# Reading an Antibody Interface on a DUF4258 Domain

Consider the chemical problem first. The chosen site on this target set greasy strand residues beside lysines and arginines, with a glutamate at one edge and the flexible start of the chain at another. A binder had to cover the nonpolar surface while answering the charges around it.

The target was a DUF4258 domain-containing protein from an unclassified Candidatus Omnitrophota bacterium. The binder was an antibody Fv, a heavy-chain and a light-chain variable domain. Structures and outcomes alike were computed by a prediction model, and none was confirmed by experiment. Whether any of these designs really binds is unknown.

Target sequence: MVLKFEPWGDDPIFEWDEHNQEKIWIHGIRDFEAEECFENKHFVVPHPKAKSQPEKYRDRFIVRGITEGGRKLLVVVQHKAGTTVRVITAWEE

Starting Fv, the first parent: VH: EVQLQQSGVELVRAGSSVKMSCKASGYTFTDHDINWVKQRPGQGLEWIGYNTPSSDITTYNEKFKGKTTLTVDKSSNTAYMQLRSLTSEDSAVYFCARPEDEELPNYLGYWGQGTTLTVSS VL: DIQMTQIPSSLSASLGDRVSISCRASQDLSFLLNWYQQKPDGTIKLLIYFADTLQSGVPSRFSGSGSGTDYSLTISNLEQEDIATYFCQQAFDDLWTFGGGTKLEIK

Co-folded model of the target and the binder:
């Protein structure tokens, strides 16, 4: 199931801290590259545990998209309040 | 090196119970789920369920809910699967497996060697 | 439950051949489909996750493709070590199901 309407809207605000920046840096991904996936062609699907463990996963999604540099990324995110998105992890496919 | 070491071959009588183990090493045990998979002789794979050690939440395939109990012992980094009311249908190889990634745990990067269970009538 | 139909159930091929194994799901998986290899000694390893992403350490002669309900695993330039049974697995929801398996033999 691919979502047509993203819960964070067209212009998400990203929540970054040292933890999640380091998490994706381990995979060679910069924070701005993860953000670019939301502006370019991408797909959004609900997290596979959203129904079985909803307290942790109901607001989590998988984003599969492309950076401005043409890198194909898989990004796991959590929708926070309003348009705010937290990147949980990311890697290049 | 991540390793999942499973207990040895089990030969048990129908109607009894068995508890097999999966000892994890090479990573922080509470960071990843432990999944269990059944394979009958000459057959494909069936997913049984998983335990999330950090919270001890268990998710079962409905087919196995009445048959199995999945537990963990955090102090020994060991996951357990208990099968009860054994029948010949329970004769199989049972695998434990761990996801590759903590945050997206729906692909299984590490597998134990399997425990062969034979149920005699 | 999501039904997984895997074809063929067995195949025989020569060293150096290219073969493809098909997996069809009863509903759209998006890209959440994995491939596993089970060697004759019973050991299992992950080959490809999310349709087309190669697991670290897996030879590049393995590749995956597909989307929606139709997926395939391709093995190019078959080697003796590729003798195995291959399984697809849907990872779309909380009730994971596997294809019936494809036993590959080398002539």
């Amino acid at each position: 199931m691919v979502l047509k309407f993203e819960p964070w809207g067209d212009d998400p605000i990203f929540e970054w801290d040292e933890h999640n920046q380091e998490k994706i840096w381990i995979h060679g991904i910069r924070d701005f590259e993860a953000e670019e996936c939301f502006e370019n062609k991408h797909f959004v699907v609900p997290h596979p545990k959203a129904k079985s463990q909803p307290e942790k996963y109901r607001d989590r999604f998988i984003v599969r998209g492309i950076t401005e540099g043409g890198r194909k990324l898989l990004v796991v995110v959590q929708h926070k309040a309003g348009t705010t998105v937290r990147v949980i992890t990311a890697w290049e496919e | 090196e991540v390793q999942l070491q499973q207990s040895g071959v089990e030969l048990v009588r129908a109607g009894s119970s068995v508890k097999m183990s999966c000892k994890a090493s090479g990573y922080t045990f509470t960071d990843h789920d432990i999944n269990w998979v059944k394979q009958r002789p000459g057959q494909g794979l069936e997913w049984i369920g998983y335990n999330t050690p950090s919270s001890d939440i268990t998710t079962y395939n409905e087919k196995f809910k009445g048959k199995t109990t999945l537990t963990v012992d955090k102090s020994s980094n060991t996951a357990y699967m208990q099968l009860r009311s054994l029948t010949s249908e329970d004769s199989a190889v049972y695998f434990c497996a761990r996801p590759e990634d903590e945050e997206l745990p729906n692909y299984l990067g590490y597998w134990g060697q399997g425990t062969t269970l034979t149920v005699s009538s | 439950d999501i039904q997984m139909t895997q074809i063929p159930s067995s195949l025989s091929a020569s060293l150096g051949d290219r073969v493809s194994i098909s997996c069809r799901a009863s509903q759209d998986l998006s890209f959440l489909l994995n491939w596993y290899q089970q060697k004759p000694d019973g050991t299992i390893k992950l080959l490809i996750y999310f349709a087309d992403t190669l697991q670290s350490g897996v030879p590049s002669r393995f590749s995956g493709s597909g989307s929606g309900t139709d997926y395939s695993l391709t093995i190019s330039n078959l080697e003796q070590e590729d003798i195995a049974t291959y399984f697809c697995q849907q990872a779309f929801d909380d009730l994971w199901t596997f294809g019936g398996g494809t036993k590959l033999e080398i002539k």

Residues are numbered sequentially along each chain, not by an antibody scheme. Each round altered the current parent, and a mutated design replaced it only if it ranked better.

## The lysine edge and the tryptophan

The first round joined heavy-chain Asp33Ile + light-chain Asp93Asn. Heavy-chain Asp33, in CDR-H1, formed a salt bridge with target Lys49, while light-chain Asp93, in CDR-L3, only brushed target Pro48. The pair was predicted to be severely harmful, so the parent stayed. The model could not place either new residue with confidence, leaving no new contacts to interpret. Losing the acid opposite Lys49 may have contributed, but the two mutations were not separated.

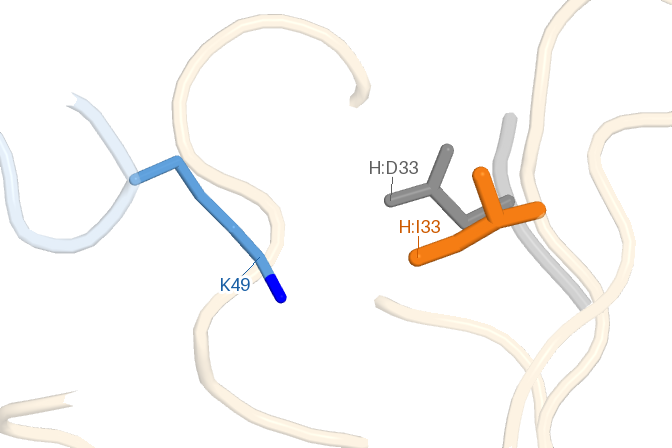
Heavy-chain Asp33Ile near target Lys49, with the old side chain in gray, the new one in orange and the target in blue. These views use one predicted model apiece and draw its polar contacts as dashes; the discussion ignores those that don't recur across predictions.

Next came heavy-chain Asp101Phe, in CDR-H3. The aspartate had packed against target Trp91. This mutation was predicted to strengthen binding, a plain gain, and it became the parent. Phe101 still packed on Trp91, and neighboring Glu102 now paired with target Lys23, a role Glu103 gave up. A likely reason is that an aromatic ring suits a tryptophan surface better than a small charged group does.

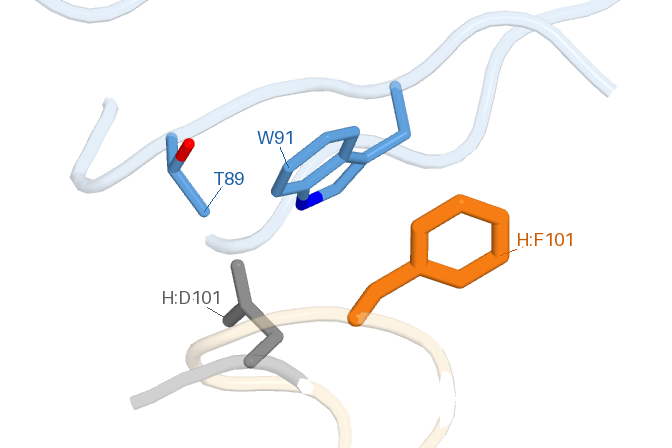
Heavy-chain Asp101Phe beside target Thr89 and Trp91.

## The chain start and the neighboring loop

Light-chain Phe92Asn tested a CDR-L3 residue whose ring lay against target Met1. Binding was predicted to weaken greatly, and the mutation was dropped. Asn92 made only marginal contact with Met1 and Pro48, and heavy-chain Glu103 lost its salt bridge with target Arg60. Asparagine is smaller and more polar than phenylalanine, so it probably offered Met1 too little nonpolar surface.

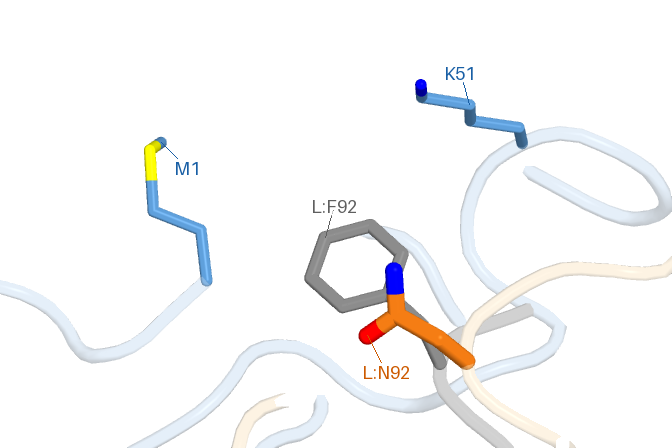
Light-chain Phe92Asn near target Met1 and Lys51.

The following round combined heavy-chain Thr59Val + light-chain Asp94Asn. Thr59, in CDR-H2, hardly met target Gln53. Asp94, in CDR-L3, was busier: it hydrogen-bonded to target Ser52, packed on Pro48 and Lys49, and shared a backbone-to-backbone hydrogen bond with Pro48. The outcome was predicted to be strongly harmful, and the parent was kept. Val59 gained packing on Ser52, but Asn94 held only the Ser52 hydrogen bond. Removing a negative charge near Lys49 may have hurt, though the round could not say which mutation mattered more.

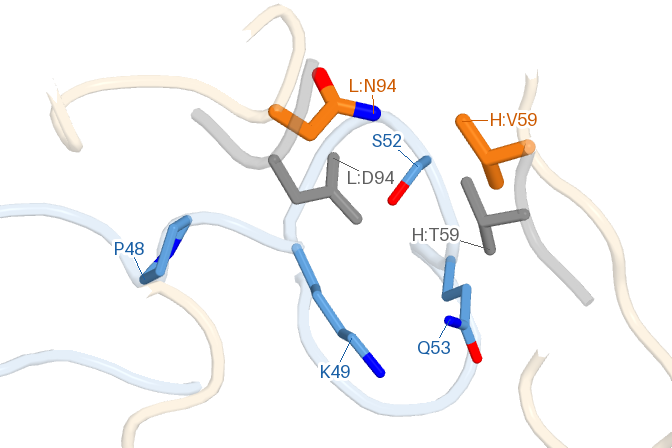
Light-chain Asp94Asn and heavy-chain Thr59Val near target Pro48, Lys49, Ser52 and Gln53.

Light-chain Ser30Gly followed, in CDR-L1. The serine side chain hydrogen-bonded to the backbone of target Met1 and Val2 and packed against both. Glycine in its place was predicted to be helpful, by a plain margin, and was carried forward. Gly30 itself kept only slight contact with those two residues, so its own contacts do not explain the gain. Neighboring Phe31, however, now packed on target Val45 and Arg64; perhaps the smaller residue gave it room.

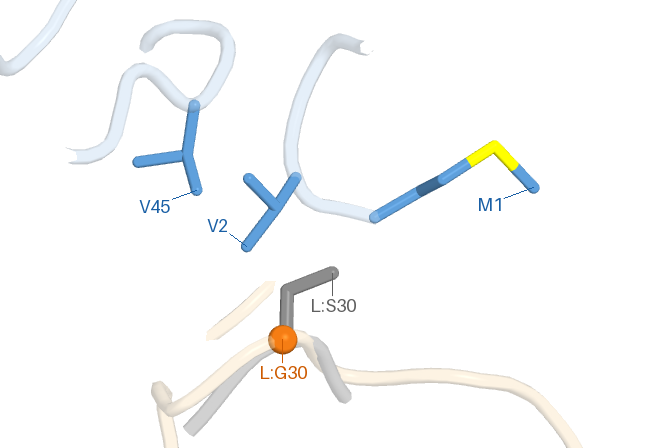
Light-chain Ser30Gly near target Met1, Val2 and Val45.

## Aromatics and acids around the proline loop

What did the light-chain tryptophan at position 96 contribute? In CDR-L3, it packed on target Pro48, and the mutation was Trp96Leu. It was predicted to weaken binding plainly, and the parent was retained. Leu96 had no lasting contact with the target, and heavy-chain Asn106 also lost its packing on Pro48. The smaller, non-aromatic side chain probably could not cover the proline as tryptophan had.

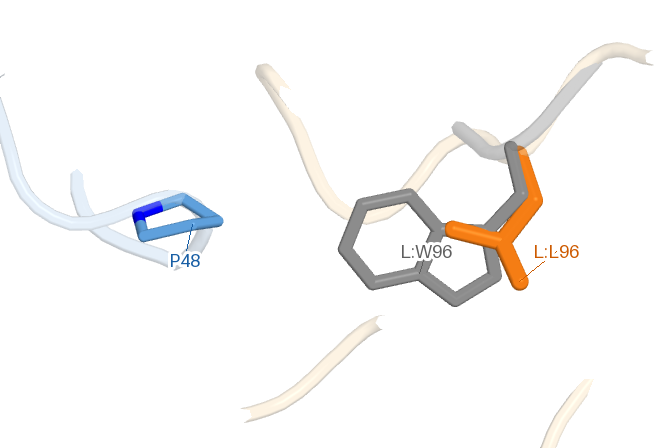
Light-chain Trp96Leu near target Pro48.

Two CDR-L1 mutations then arrived together, light-chain Asp28Glu + Phe31Val. Asp28 shared a backbone-to-backbone hydrogen bond with target Met1; Phe31 packed on Val2, Phe43, Val45 and Arg64. The pair was predicted to be harmful, and it was not kept. Glu28 lost its steady contact, while Val31 touched only Phe43. Valine's smaller surface may account for part of the loss, but the share due to each mutation remained unknown.

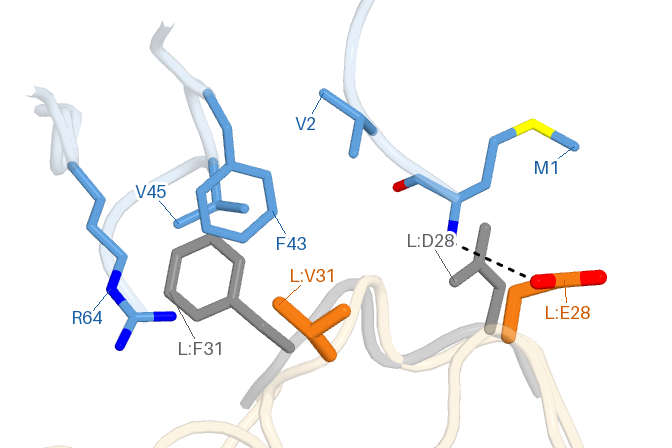
Light-chain Phe31Val and Asp28Glu near target Met1, Val2, Phe43, Val45 and Arg64.

Position 94 returned alone as light-chain Asp94Trp. In the parent, the aspartate still made its contacts with Pro48, Lys49 and Ser52. Tryptophan was predicted to weaken binding severely, and the parent stood. Trp94 packed on target Lys51 and Ser52 instead, and nearby Trp96 lost its packing on Pro48. Like the asparagine tried earlier, tryptophan lacks the negative charge that probably suits this lysine-bearing stretch.

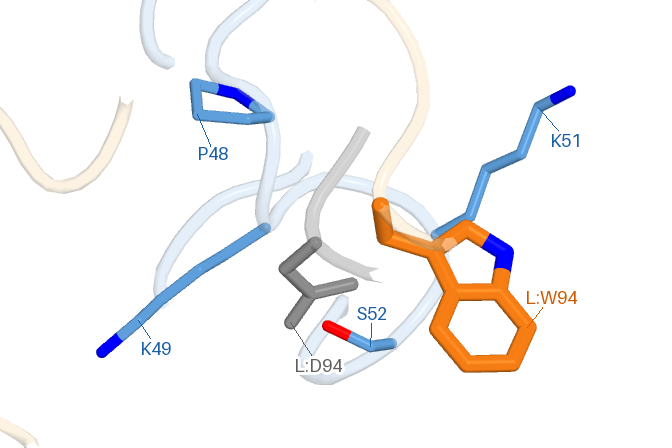
Light-chain Asp94Trp near target Pro48, Lys49, Lys51 and Ser52.

## The CDR-H3 tip and the strand face

Heavy-chain Glu102Ser + Tyr107Val changed two CDR-H3 residues. Glu102 paired with target Lys23 and gave a backbone hydrogen bond to Trp91; Tyr107 barely reached Leu74. Together they were predicted to strengthen binding plainly, and both entered the parent. Ser102 kept the backbone hydrogen bond, Val107 made no steady contact, and Glu103 took up the salt bridge with Lys23. That handover may explain why losing one acid was tolerated, but the contacts do not reveal the source of the gain or divide it between the mutations.

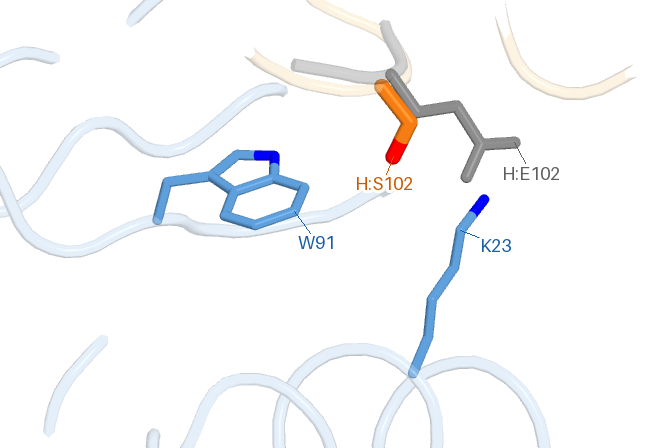
Heavy-chain Glu102Ser near target Lys23 and Trp91.

Back in CDR-L1, light-chain Leu29Ala + Leu32Tyr was tried. Leu29 grazed target Met1, and Leu32 packed on Val45. The combination was predicted to be highly damaging, and the parent remained. Ala29 still grazed Met1. Tyr32 packed on Val45 and Pro48, and its side chain hydrogen-bonded to the backbone of Pro46. Elsewhere, heavy-chain Ser102 lost its hydrogen bond to Trp91. The bulkier tyrosine may have disturbed its surroundings, but the mutations were not tested apart.

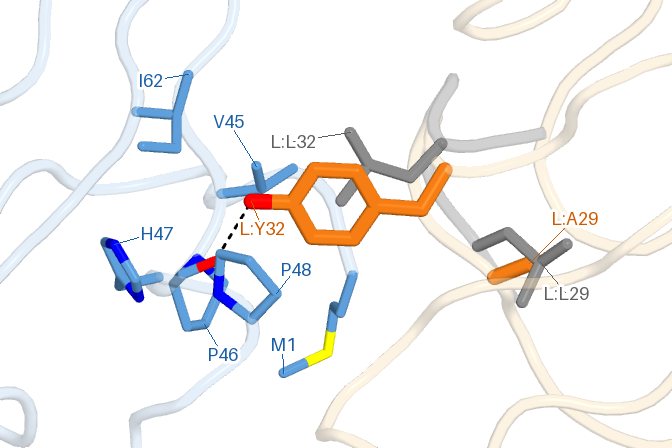
Light-chain Leu32Tyr and Leu29Ala near target Met1, Val45, Pro46, His47, Pro48 and Ile62.

Heavy-chain Asn106Gly + Val107Ala trimmed CDR-H3. Asn106 packed on target Pro48, whereas Val107 had no steady contact. The pair was predicted to be harmless, with essentially no change, so the parent was not replaced. Neither new residue held the target steadily. The asparagine's packing was probably worth little.

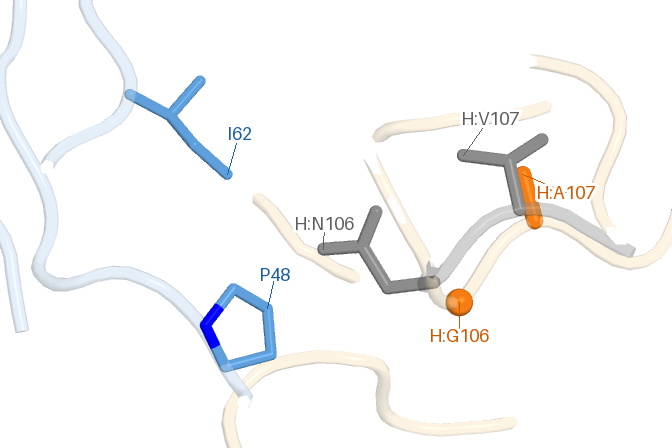
Heavy-chain Asn106Gly and Val107Ala near target Pro48 and Ile62.

## The arginine and glutamate corner

Light-chain Thr53Trp, in CDR-L2, replaced a residue that hydrogen-bonded to target Arg64 and Glu93 and packed on Glu93. Binding was predicted to weaken plainly, and threonine stayed. Trp53 spread over Arg64, Lys72, Leu73, Leu74 and Glu93, yet the hydrogen bonds were gone. Extra surface probably did not repay those lost polar contacts.

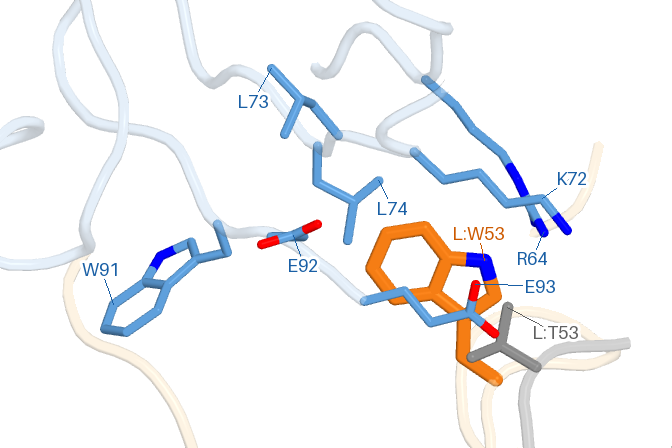
Light-chain Thr53Trp near target Arg64, Lys72, Leu73, Leu74, Trp91, Glu92 and Glu93.

Light-chain Leu32Ser revisited the CDR-L1 residue packed on target Val45. It was predicted to be harmless, about level with the parent, which was kept. Ser32 hardly touched Val45, but Phe31 gained packing on Ile62, and Asp28 and Phe92 on Val2. Those gains may have offset the smaller, more polar side chain.

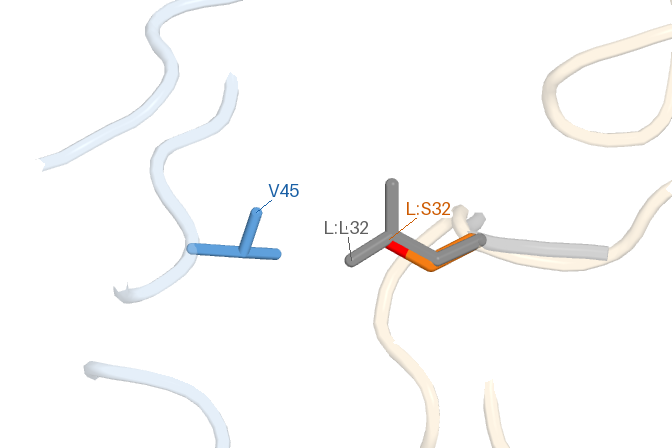
Light-chain Leu32Ser near target Val45.

In light-chain Asp52Tyr, the CDR-L2 aspartate had formed a salt bridge with target Arg64. The change was predicted to be neutral, leaving the parent in place. Tyr52 hydrogen-bonded to Arg64 and packed on it, which plausibly made up for the missing charge.

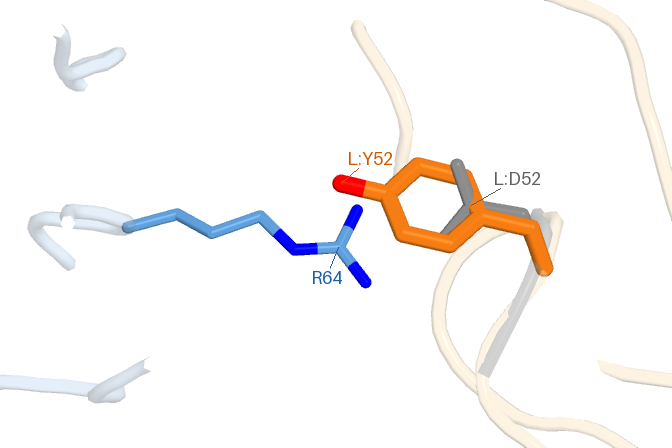
Light-chain Asp52Tyr near target Arg64.

Heavy-chain Asn106Lys + light-chain Tyr49Phe paired a CDR-H3 residue packed on target Pro48 with a framework residue packed on Glu93. The result was predicted to be severely harmful, and the parent was unchanged. Lys106 had no steady contact, Phe49 still packed on Glu93, and heavy-chain Asp33 lost its salt bridge with Lys49. An added positive charge near a lysine-bearing loop is one possible cause, but the joint test left it unproven.

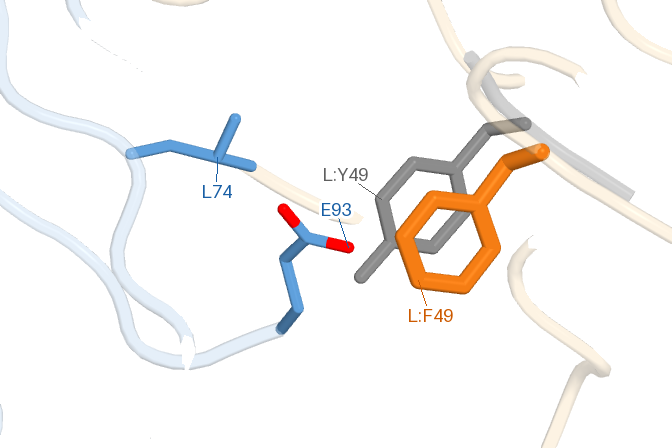
Light-chain Tyr49Phe near target Leu74 and Glu93.

The best design overall was therefore the parent carrying heavy-chain Asp101Phe, Glu102Ser and Tyr107Val with light-chain Ser30Gly. It was predicted to be a large improvement on the start.

Final Fv: VH: EVQLQQSGVELVRAGSSVKMSCKASGYTFTDHDINWVKQRPGQGLEWIGYNTPSSDITTYNEKFKGKTTLTVDKSSNTAYMQLRSLTSEDSAVYFCARPEFSELPNVLGYWGQGTTLTVSS VL: DIQMTQIPSSLSASLGDRVSISCRASQDLGFLLNWYQQKPDGTIKLLIYFADTLQSGVPSRFSGSGSGTDYSLTISNLEQEDIATYFCQQAFDDLWTFGGGTKLEIK

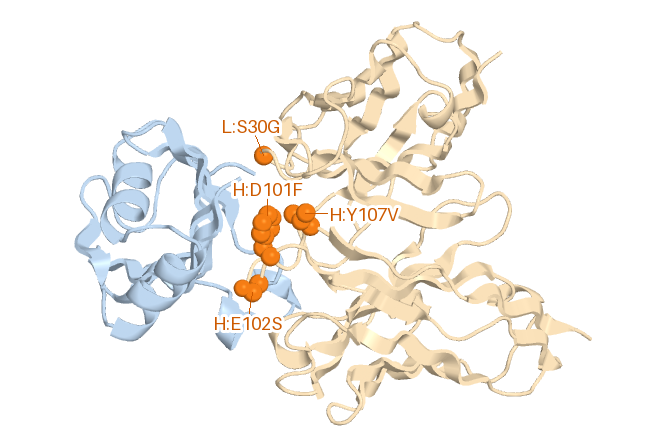
The whole final complex, with the target in pale blue, the binder in pale orange and the side chains that differ from the start as orange spheres.

## What this target wants from a binder

The predictions favored acids facing the target's basic residues. Light-chain Asp94 had the clearest support, since tryptophan alone was severely harmful and asparagine failed in a pair. Heavy-chain Asp33, opposite Lys49, was challenged only in company. Heavy-chain Glu103, which bridged Lys23 and Arg60 in the final design, was never mutated.

They also favored aromatic side chains at heavy-chain 101 against Trp91, and at light-chain 92 and 96 against Met1 and Pro48. Light-chain Phe31 probably belongs with them, though its only test was shared. Heavy-chain Leu104 covered Ile62, Leu74 and Val76, but went untested.

Small residues suited light-chain 30, where glycine beat serine, and 53, where threonine beat tryptophan. Light-chain 32 accepted serine and 52 accepted tyrosine, while heavy-chain 106 and 107 could be trimmed together. The predictions advised against removing the acid at light-chain 94 or shrinking the aromatics at 92 and 96. They also urged caution, with less certainty, about tyrosine at light-chain 32 and lysine at heavy-chain 106.